Q: The target is Polymerase beta nucleotidyltransferase domain-containing protein, and the binder is a 91-residue minibinder.
Target sequence: MLDKDQSAKIVNFAKAYPEISAVYLFGSHALGHPRSKSDIDLGILFHKDMDAFTRISMETEISNLLKKDVDLVDMRKSSPFLCHQIYKYGKFIYHDGSNFPFQFRASSIREYLDTNYLRTKRRANRYG
Starting binder sequence: QAAGESSSEEAAEVARNIQRIRELIQIARRAIEAADADEDEKDLLRLILEALEEFVEFARRHPQNSNETIQEILDLLVRLMDLALADDDDD

Backbone model:
Amino acid sequence: MLDKDQSAKIVNFAKAYPEISAVYLFGSHALGHPRSKSDIDLGILFHKDMDAFTRISMETEISNLLKKDVDLVDMRKSSPFLCHQIYKYGKFIYHDGSNFPFQFRASSIREYLDTNYLRTKRRANRYG
Amino acid sequence: QAAGESSSEEAAEVARNIQRIRELIQIARRAIEAADADEDEKDLLRLILEALEEFVEFARRHPQNSNETIQEILDLLVRLMDLALADDDDD
């Protein structure tokens, strides 16, 4: 759990990077496994693809600012299911005021619904 | 003057659409519970419905861009209900 000072540091950090569209706080509990070293998990939604080196550098920077071990999850590279867990169980910390975070989330939902996964499973069960 | 009227009309349209979405959400919840799916699949559909509820709250708080968001919510709700009510006989 973040105090107000920690939350303000995350917001100020995110504002310095125009690539960051939204930031969510979530715990390792949303991923279904305990973590021994990371104190803070942040889901970050970027406007565009970011390389791993840039993410690691940001991770180091924000960890130093908070004096805590921070793990950054790139939501663009995460499954729609993990993203939904971040949305449901996480806390919305920052957004840049654009529609992109909602457009991205809606696209993930649309993709799931359009694959007809439930209908395909029903057909498989019918023959199985 | 016209800009002021457009903002007031946009807010009124947002409020009407929010009421429609709340009614559709109740229908969608019943459709999910009646769906021919196991509990894990129903849980995923429930999570999606909760996400749409959060979209509605965001649209309510940010009415300037809310009509586009609301149309997307309505489209997703229709797709959700269509999936939940689908009969396996429909190919």
Structures and outcomes alike are computed here, so every change in binding is a prediction and not a measurement. Step 1 is a single edit, Asp36 to Glu, in a loop of the binder. What does it do?

A: Asp36 makes only slight contact with the target's Arg122. Predicted binding is about the same after the edit, so Asp36 stays in the reference. Glu36 finds no steady partner on the target, while the binder's Leu47 picks up contact with the target's His84. Both side chains are acidic, so the swap changes little chemically, which probably explains the flat result.

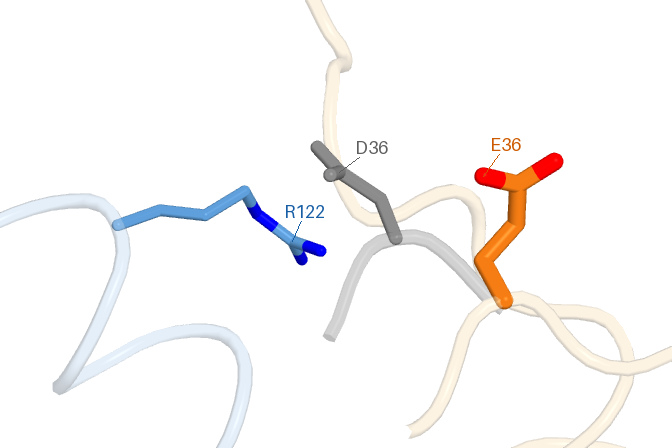
Close-up of the Asp36 to Glu edit, with the old side chain gray, the new one orange and the target's Arg122 blue. In every panel, a dashed line is a polar contact in that particular model; a bond that most other predictions lack is treated as absent in the text.

Q: Step 2 turns to binder helix 2, with Leu44 to Asp. What is Leu44 doing beforehand?

A: It rests against the target's Tyr112. With the edit, the modelled interface improves plainly, and Asp44 joins the reference. The new side chain hydrogen-bonds to the target's His84 and Tyr112 and forms a salt bridge with Lys88. Nearby, the binder's Asp40 also pairs with Lys88, and Leu83 reaches the target's Leu113. The likely reason is charge: an acid suits a spot beside a lysine better than a greasy side chain does.

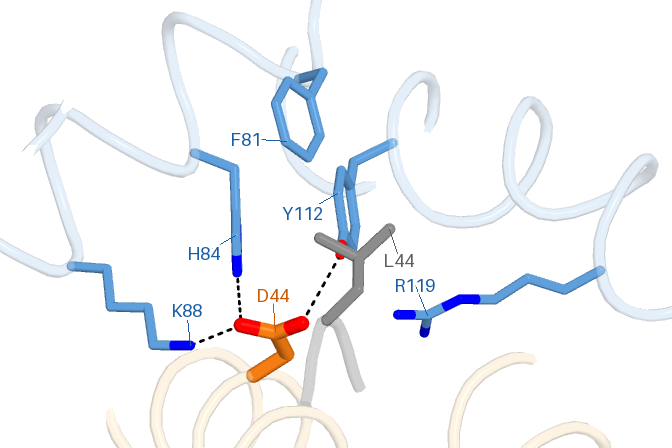
Close-up of Leu44 to Asp, with the target's Phe81, His84, Lys88, Tyr112 and Arg119.

Q: Step 3 makes three edits to that reference: Glu41 to Asp in helix 2, and Glu72 to Asp and Asp75 to His in helix 3. What do the old residues hold?

A: All three are in salt bridges: Glu41 with the target's Arg123, and both Glu72 and Asp75 with its Arg110. The predicted effect of the set is negative, and the reference stays as it was. Asp41 has no steady contact, Asp72 lies against the target's Ala106 instead of pairing with Arg110, and His75 only grazes Arg110. Losing several charge pairs at once is a reasonable explanation, though the set cannot show which edit costs most.

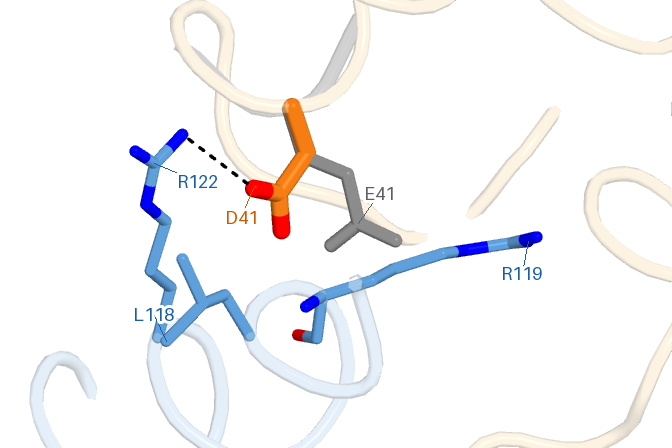
Close-up of Glu41 to Asp, the old binder laid onto the new pose, with the target's Leu118, Arg119 and Arg122.

Q: Step 4 returns to position 72 with Glu72 to Gln, alongside Ser66 to Asn in the loop before helix 3. What is at stake?

A: Glu72 has its salt bridge with the target's Arg110, while Ser66 has no steady contact. Together the edits bring a plain predicted gain, and both enter the reference. Gln72 now makes only light contact with the target's Ala106, Asn66 touches nothing steadily, and the binder's Leu47 gains contact with His84. These contacts do not readily explain the gain, since a salt bridge has gone, and the two edits cannot be separated.

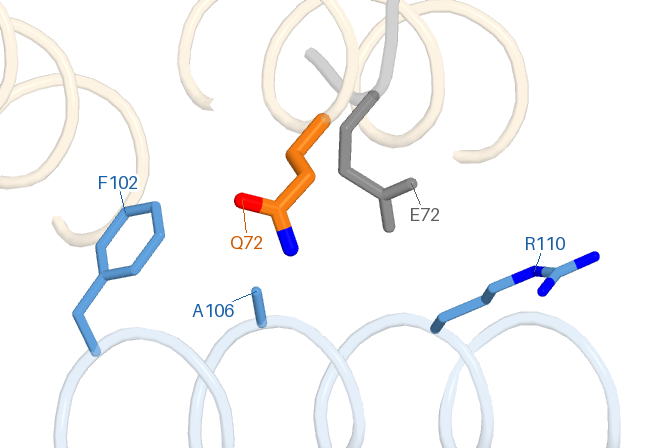
Close-up of Glu72 to Gln, with the target's Phe102, Ala106 and Arg110.

Q: Step 5 adds greasy bulk twice, with Ala51 to Leu in helix 2 and Glu68 to Ile in helix 3. Where do those residues stand?

A: Ala51 sits against the target's Arg105, and Glu68 has no steady contact. Predicted binding is much weaker with the pair, so neither is kept. Leu51 touches Arg105 and Ile109, yet the whole pose shifts: Asp40 loses its salt bridge with Lys88, and Asp44 loses its contacts with His84. Ile68 still touches nothing steadily. Crowding by a larger side chain at position 51 is a plausible cause, but this step does not isolate it.

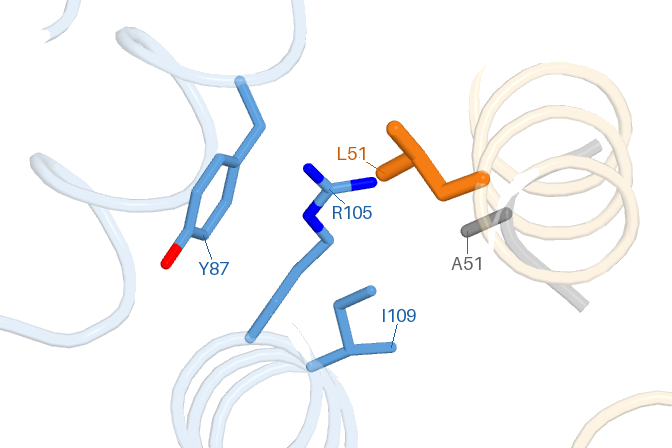
Close-up of Ala51 to Leu, with the target's Tyr87, Arg105 and Ile109.

Q: Step 6 stays in helix 3, with Gln72 to Phe and Leu80 to Lys. What do they replace?

A: Gln72 lightly touches the target's Ala106, and Leu80 lies against its Leu113. The pair brings a large predicted loss, and the reference is unchanged. The model gives no binding pose reliable enough to read new contacts from. Lysine puts a charge where a greasy side chain met a leucine, which may contribute, but the share owed to Phe72 is unknown.

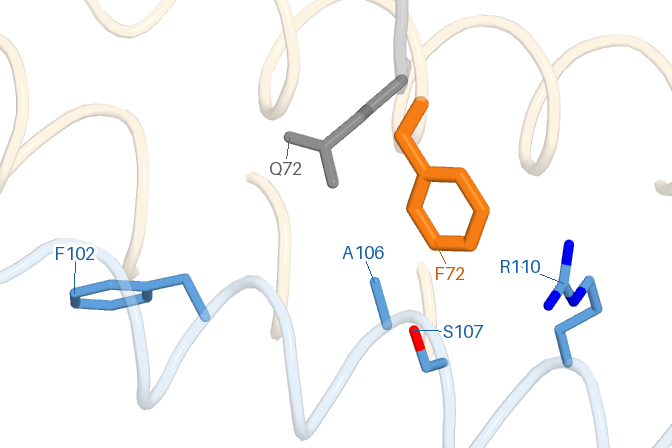
Close-up of Gln72 to Phe, with the target's Phe102, Ala106, Ser107 and Arg110.

Q: Step 7 is a lone edit in helix 2, Phe55 to Leu. How much does Phe55 touch?

A: A good deal: the target's Phe102, Arg105, Ala106 and Ile109. The modelled interface deteriorates plainly with leucine, and Phe55 stays. Leu55 keeps only the contact with Phe102. Elsewhere, Leu47 lets go of His84, while the backbone of Leu83 gains a hydrogen bond to the target's Arg122. Leucine is shorter than phenylalanine, so lost reach across this greasy patch is the likely reason.

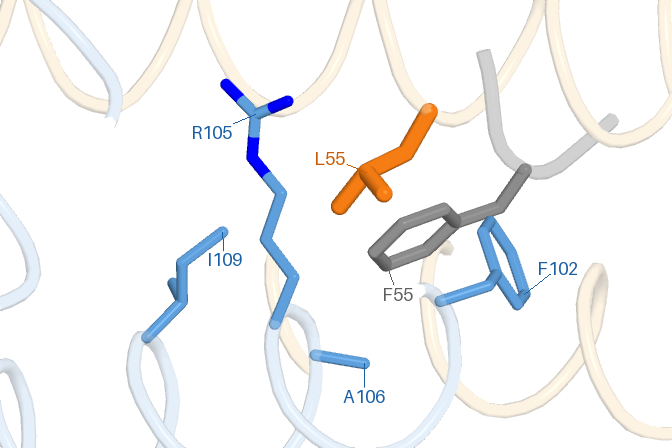
Close-up of Phe55 to Leu, with the target's Phe102, Arg105, Ala106 and Ile109.

Q: Step 8 goes the other way in size, with Leu76 to Trp in helix 3. What surrounds Leu76?

A: It nestles against the target's Ala106, Ile109 and Arg110. The predicted effect is strongly negative, and Leu76 remains in the reference. No trustworthy pose comes out of the model, so Trp76 has no contacts to describe. The likely reason is size: tryptophan is far bulkier than leucine and may not fit in so closely packed a place.

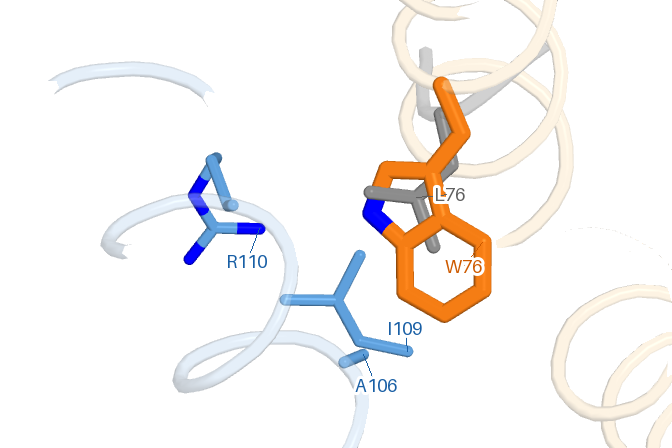
Close-up of Leu76 to Trp, with the target's Ala106, Ile109 and Arg110.

Q: Step 9 is a subtle trim in helix 2, Ile48 to Val. What could a single carbon matter there?

A: Ile48 touches four target residues: His84, Ile109, Tyr112 and Leu113. Even this small cut gives a plain predicted loss, and Ile48 is retained. Val48 keeps only Ile109. Valine is just as greasy but smaller, so the loss probably comes from surface it no longer covers.

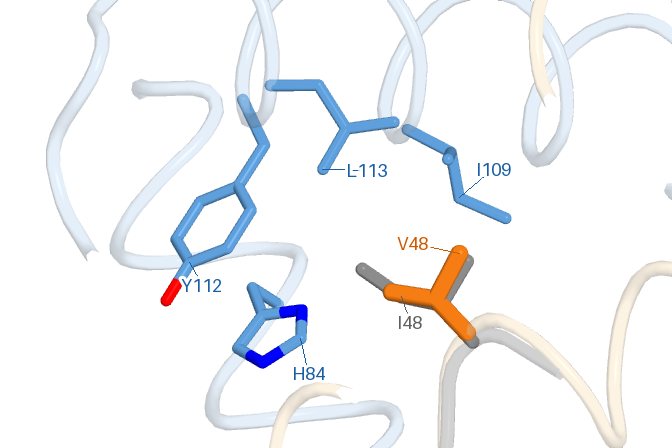
Close-up of Ile48 to Val, with the target's His84, Ile109, Tyr112 and Leu113.

Q: Step 10 combines Leu47 to Phe in helix 2, Asn65 to Asp in the loop, and Thr69 to Leu in helix 3. What are the old contacts?

A: Leu47 lies against the target's His84, Tyr87 and Lys88, Asn65 brushes Asn99, and Thr69 touches nothing steadily. Predicted binding is much stronger with the trio, and all three edits enter the reference. Phe47 keeps the same three neighbours, the backbone of Asp65 hydrogen-bonds to Asn99, and Leu69 meets the target's Phe102 and Gln103. Asn66 now hydrogen-bonds to Asn99, and Gln72 to the backbone of Gln103. Lys88 pairs with the binder's Asp43 instead of Asp40. Added greasy contact from Leu69 is one plausible contributor, but the edits arrive together and none can claim the gain.

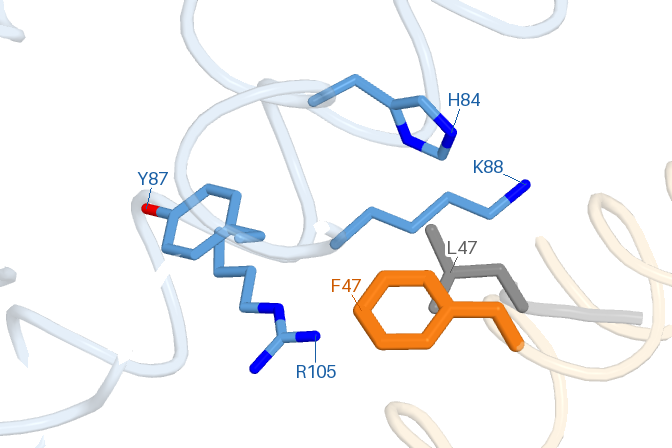
Close-up of Leu47 to Phe, with the target's His84, Tyr87, Lys88 and Arg105.

Q: Step 11 tests Phe55 to Met in helix 2 together with Arg79 to Gln in helix 3. What does Arg79 contribute?

A: It forms a salt bridge with the target's Asp114 and lies against Leu113 and Arg110, though the latter carries the same charge. Phe55 still covers Phe102, Arg105, Ala106 and Ile109. There is no clear predicted change, so the reference stands. Met55 keeps all its neighbours but Ile109, and Gln79 keeps Leu113 and hydrogen-bonds to Asp114. The likely reason is that both replacements preserve most of the old contacts.

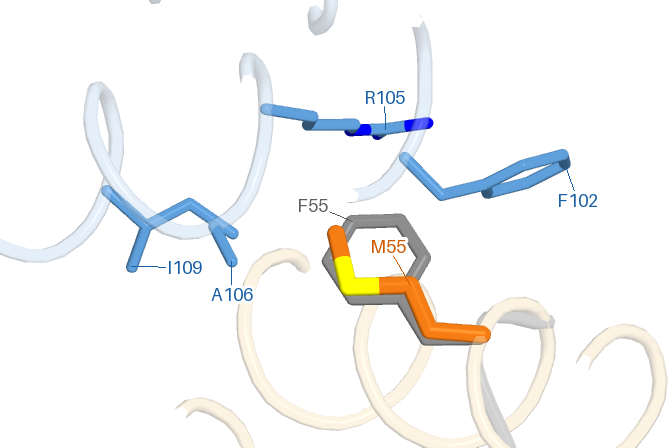
Close-up of Phe55 to Met, with the target's Phe102, Arg105, Ala106 and Ile109.

Q: Step 12 repeats Arg79 to Gln, now with Leu83 to Met, also in helix 3. What does Leu83 touch?

A: The target's Leu113 and Tyr117, while Arg79 has its salt bridge with Asp114. Predicted binding again comes out about level, and neither edit is adopted. Gln79 hydrogen-bonds to Asp114 as before, and Met83 keeps Leu113 but trades Tyr117 for Leu118. Methionine is greasy like leucine, which fits the small effect.

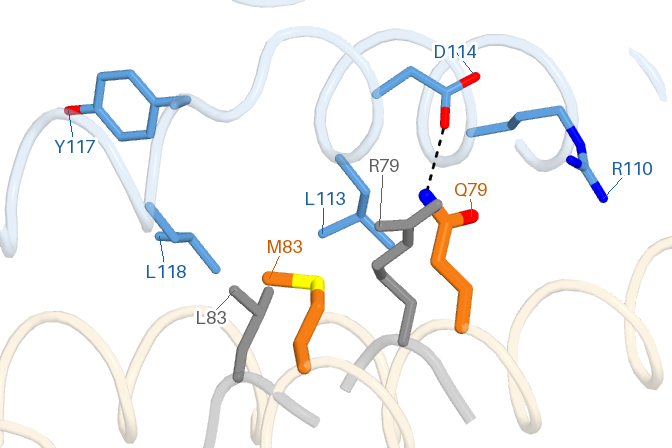
Close-up of Arg79 to Gln and Leu83 to Met, with the target's Arg110, Leu113, Asp114, Tyr117 and Leu118.

Q: Step 13 has Ile27 to Glu in helix 1, Ala51 to Leu in helix 2, and Arg79 to Gln once more. What are the starting contacts?

A: Ile27 has no steady contact with the target, Ala51 lightly touches Arg105 and Ile109, and Arg79 pairs with Asp114. The set causes a large predicted loss, and the reference is kept. Glu27 touches nothing steadily, Leu51 presses more fully on Arg105 and Ile109, and Gln79 hydrogen-bonds to Asp114. Gln72 loses its hydrogen bond to the backbone of Gln103. Crowding at position 51 is again a candidate, but Glu27 could also matter, perhaps within the binder itself.

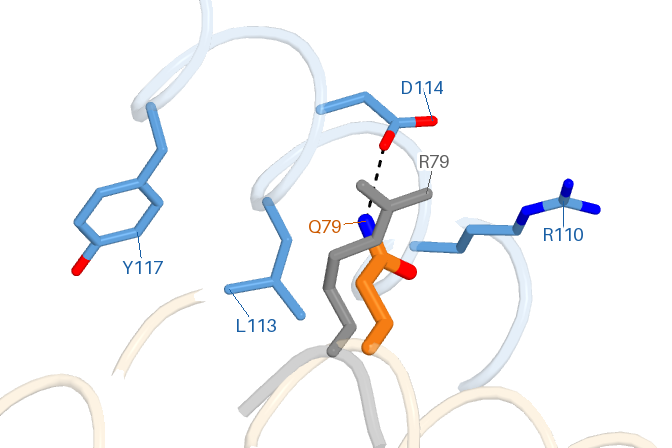
Close-up of Arg79 to Gln, with the target's Arg110, Leu113, Asp114 and Tyr117.

Q: Step 14 is Ala51 to Leu with nothing else changed. Does the light contact of Ala51 matter?

A: Ala51 only skims the target's Arg105 and Ile109. On its own, the edit makes the modelled interface much worse, and alanine stays. Leu51 gains fuller contact with both residues, yet Asp43 loses its salt bridge with Lys88. More contact at the site itself does not help, so the probable problem is size, with the larger side chain disturbing the fit around it.

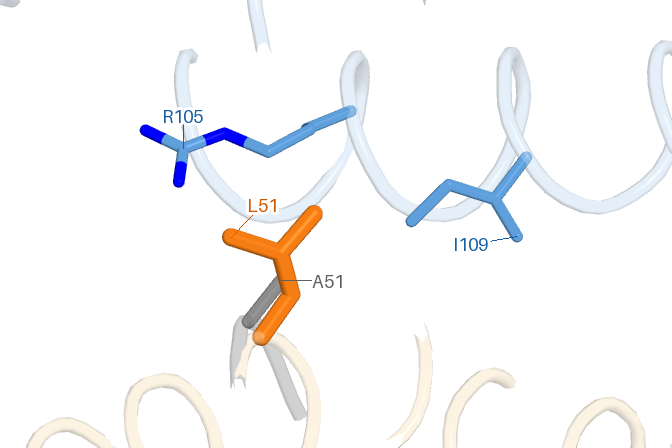
Close-up of Ala51 to Leu, with the target's Arg105 and Ile109.

Q: Step 15 groups Ser7 to Arg in helix 1 with Glu68 to Ile and Leu83 to Met in helix 3. Which of these residues meet the target?

A: Ser7 does not, Glu68 grazes Gln103, and Leu83 rests against Leu113 and Tyr117. The set leaves predicted binding roughly where it was, and the reference does not change. Arg7 has no steady contact, Ile68 still grazes Gln103, and Met83 keeps Leu113 but not Tyr117. With two of the sites at most marginal to the interface, a small effect is unsurprising.

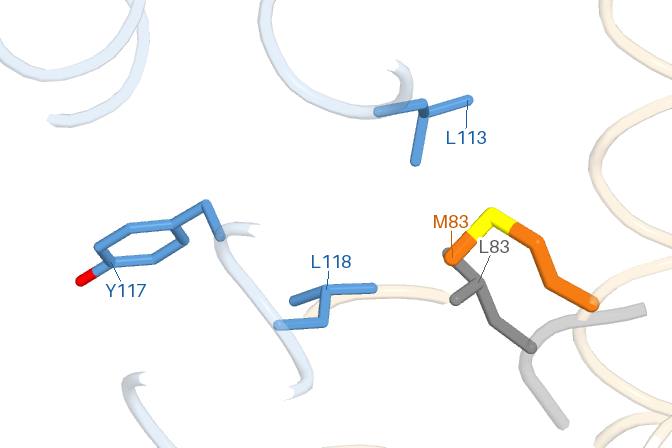
Close-up of Leu83 to Met, with the target's Leu113, Tyr117 and Leu118.

Q: Step 16 isolates Phe55 to Met. What does methionine do by itself?

A: Phe55 spans the target's Phe102, Arg105, Ala106 and Ile109. The predicted effect is close to neutral, and phenylalanine stays in the reference. Met55 holds on to Arg105 and Ala106 only. Methionine is long, flexible and greasy, which may let it stand in for the ring despite the shorter list of contacts.

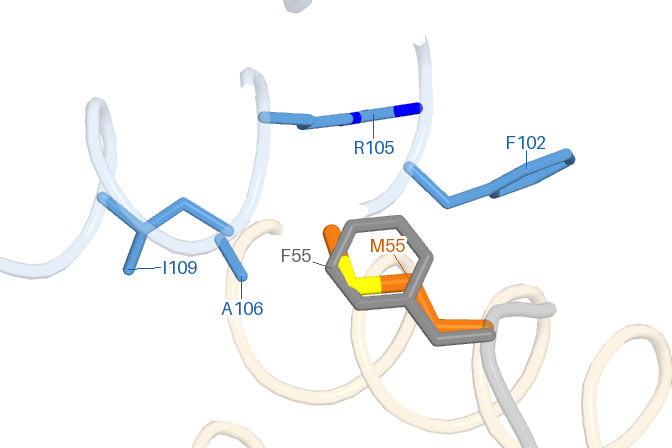
Close-up of Phe55 to Met on its own, with the target's Phe102, Arg105, Ala106 and Ile109.

Q: Step 17 revisits position 44 in helix 2, with Asp44 to Trp. What would the edit remove?

A: Asp44 hydrogen-bonds to the target's His84 and Tyr112, forms a salt bridge with Lys88 and lies against Tyr112. Predicted binding is much weaker with tryptophan, and Asp44 remains. Trp44 rests on His84, Gln85 and Lys88, while the binder's Leu80 loses Leu113. Tryptophan has no negative charge to offer Lys88, the likeliest reason for the loss, though its bulk may add to it.

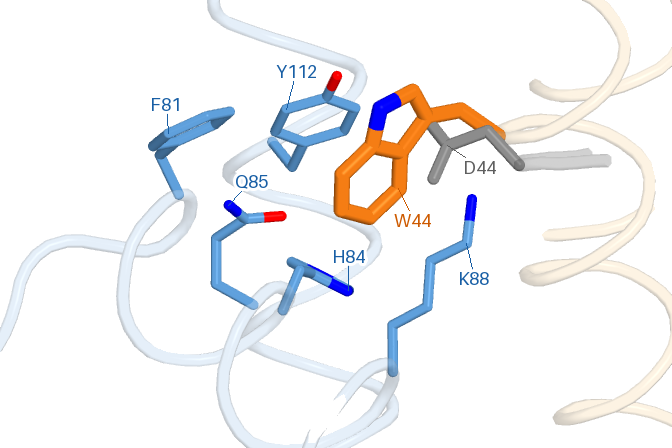
Close-up of Asp44 to Trp, with the target's Phe81, His84, Gln85, Lys88 and Tyr112.

Q: Which design stands as the overall best?

A: The reference from step 10, which carries Leu44 to Asp, Leu47 to Phe, Asn65 to Asp, Ser66 to Asn, Thr69 to Leu and Glu72 to Gln. Its predicted binding is much stronger than that of the starting design, and its modelled interface is confident.
Final binder sequence: QAAGESSSEEAAEVARNIQRIRELIQIARRAIEAADADEDEKDDLRFILEALEEFVEFARRHPQDNNELIQQILDLLVRLMDLALADDDDD

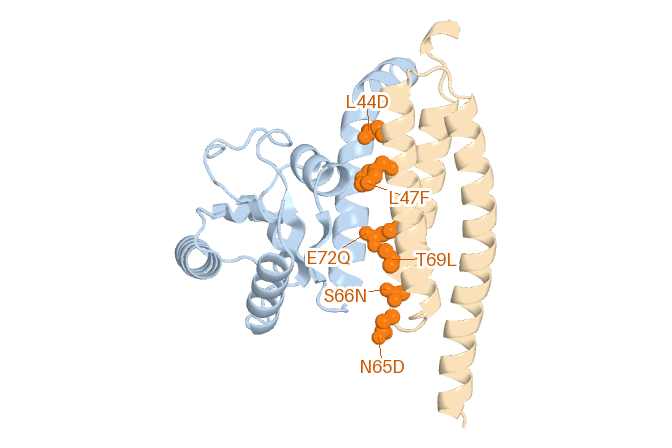
The whole final complex, with the target pale blue, the binder pale orange and the side chains that differ from the start shown as orange spheres.

Q: What does this target want from a binder?

A: The predictions favor a greasy core edged with well-placed charge. In the core, Ile48, Phe55 and Leu76 of the binder cover the target's Phe102, Ala106, Ile109 and Tyr112. Position 48 wants the full size of isoleucine, since valine is predicted to be weaker. Position 55 wants a long greasy side chain: phenylalanine and methionine come out level, leucine worse. Position 76 favors leucine over tryptophan, and position 51 should stay small, because leucine there is harmful in every step that has it, including the one where it is alone.

At the edge, position 44 wants an acid facing Lys88; aspartate is predicted to beat both leucine and tryptophan. Asp75 pairs with Arg110 and is probably worth keeping, though its only replacement came within a set. Position 79 needs a polar partner for Asp114, and arginine or glutamine seems to serve. Position 83 accepts leucine or methionine.

Other lessons are less certain. Phe47, Asp65 and Leu69 belong to a strongly favored set, but their separate shares are unknown. Glutamine at 72 does well alongside Asn66, while aspartate and phenylalanine there appear only in sets that do worse. What to avoid is clearer: extra bulk where the helices already sit close to the target, trimmed side chains in the greasy core, and the loss of the acid that faces Lys88.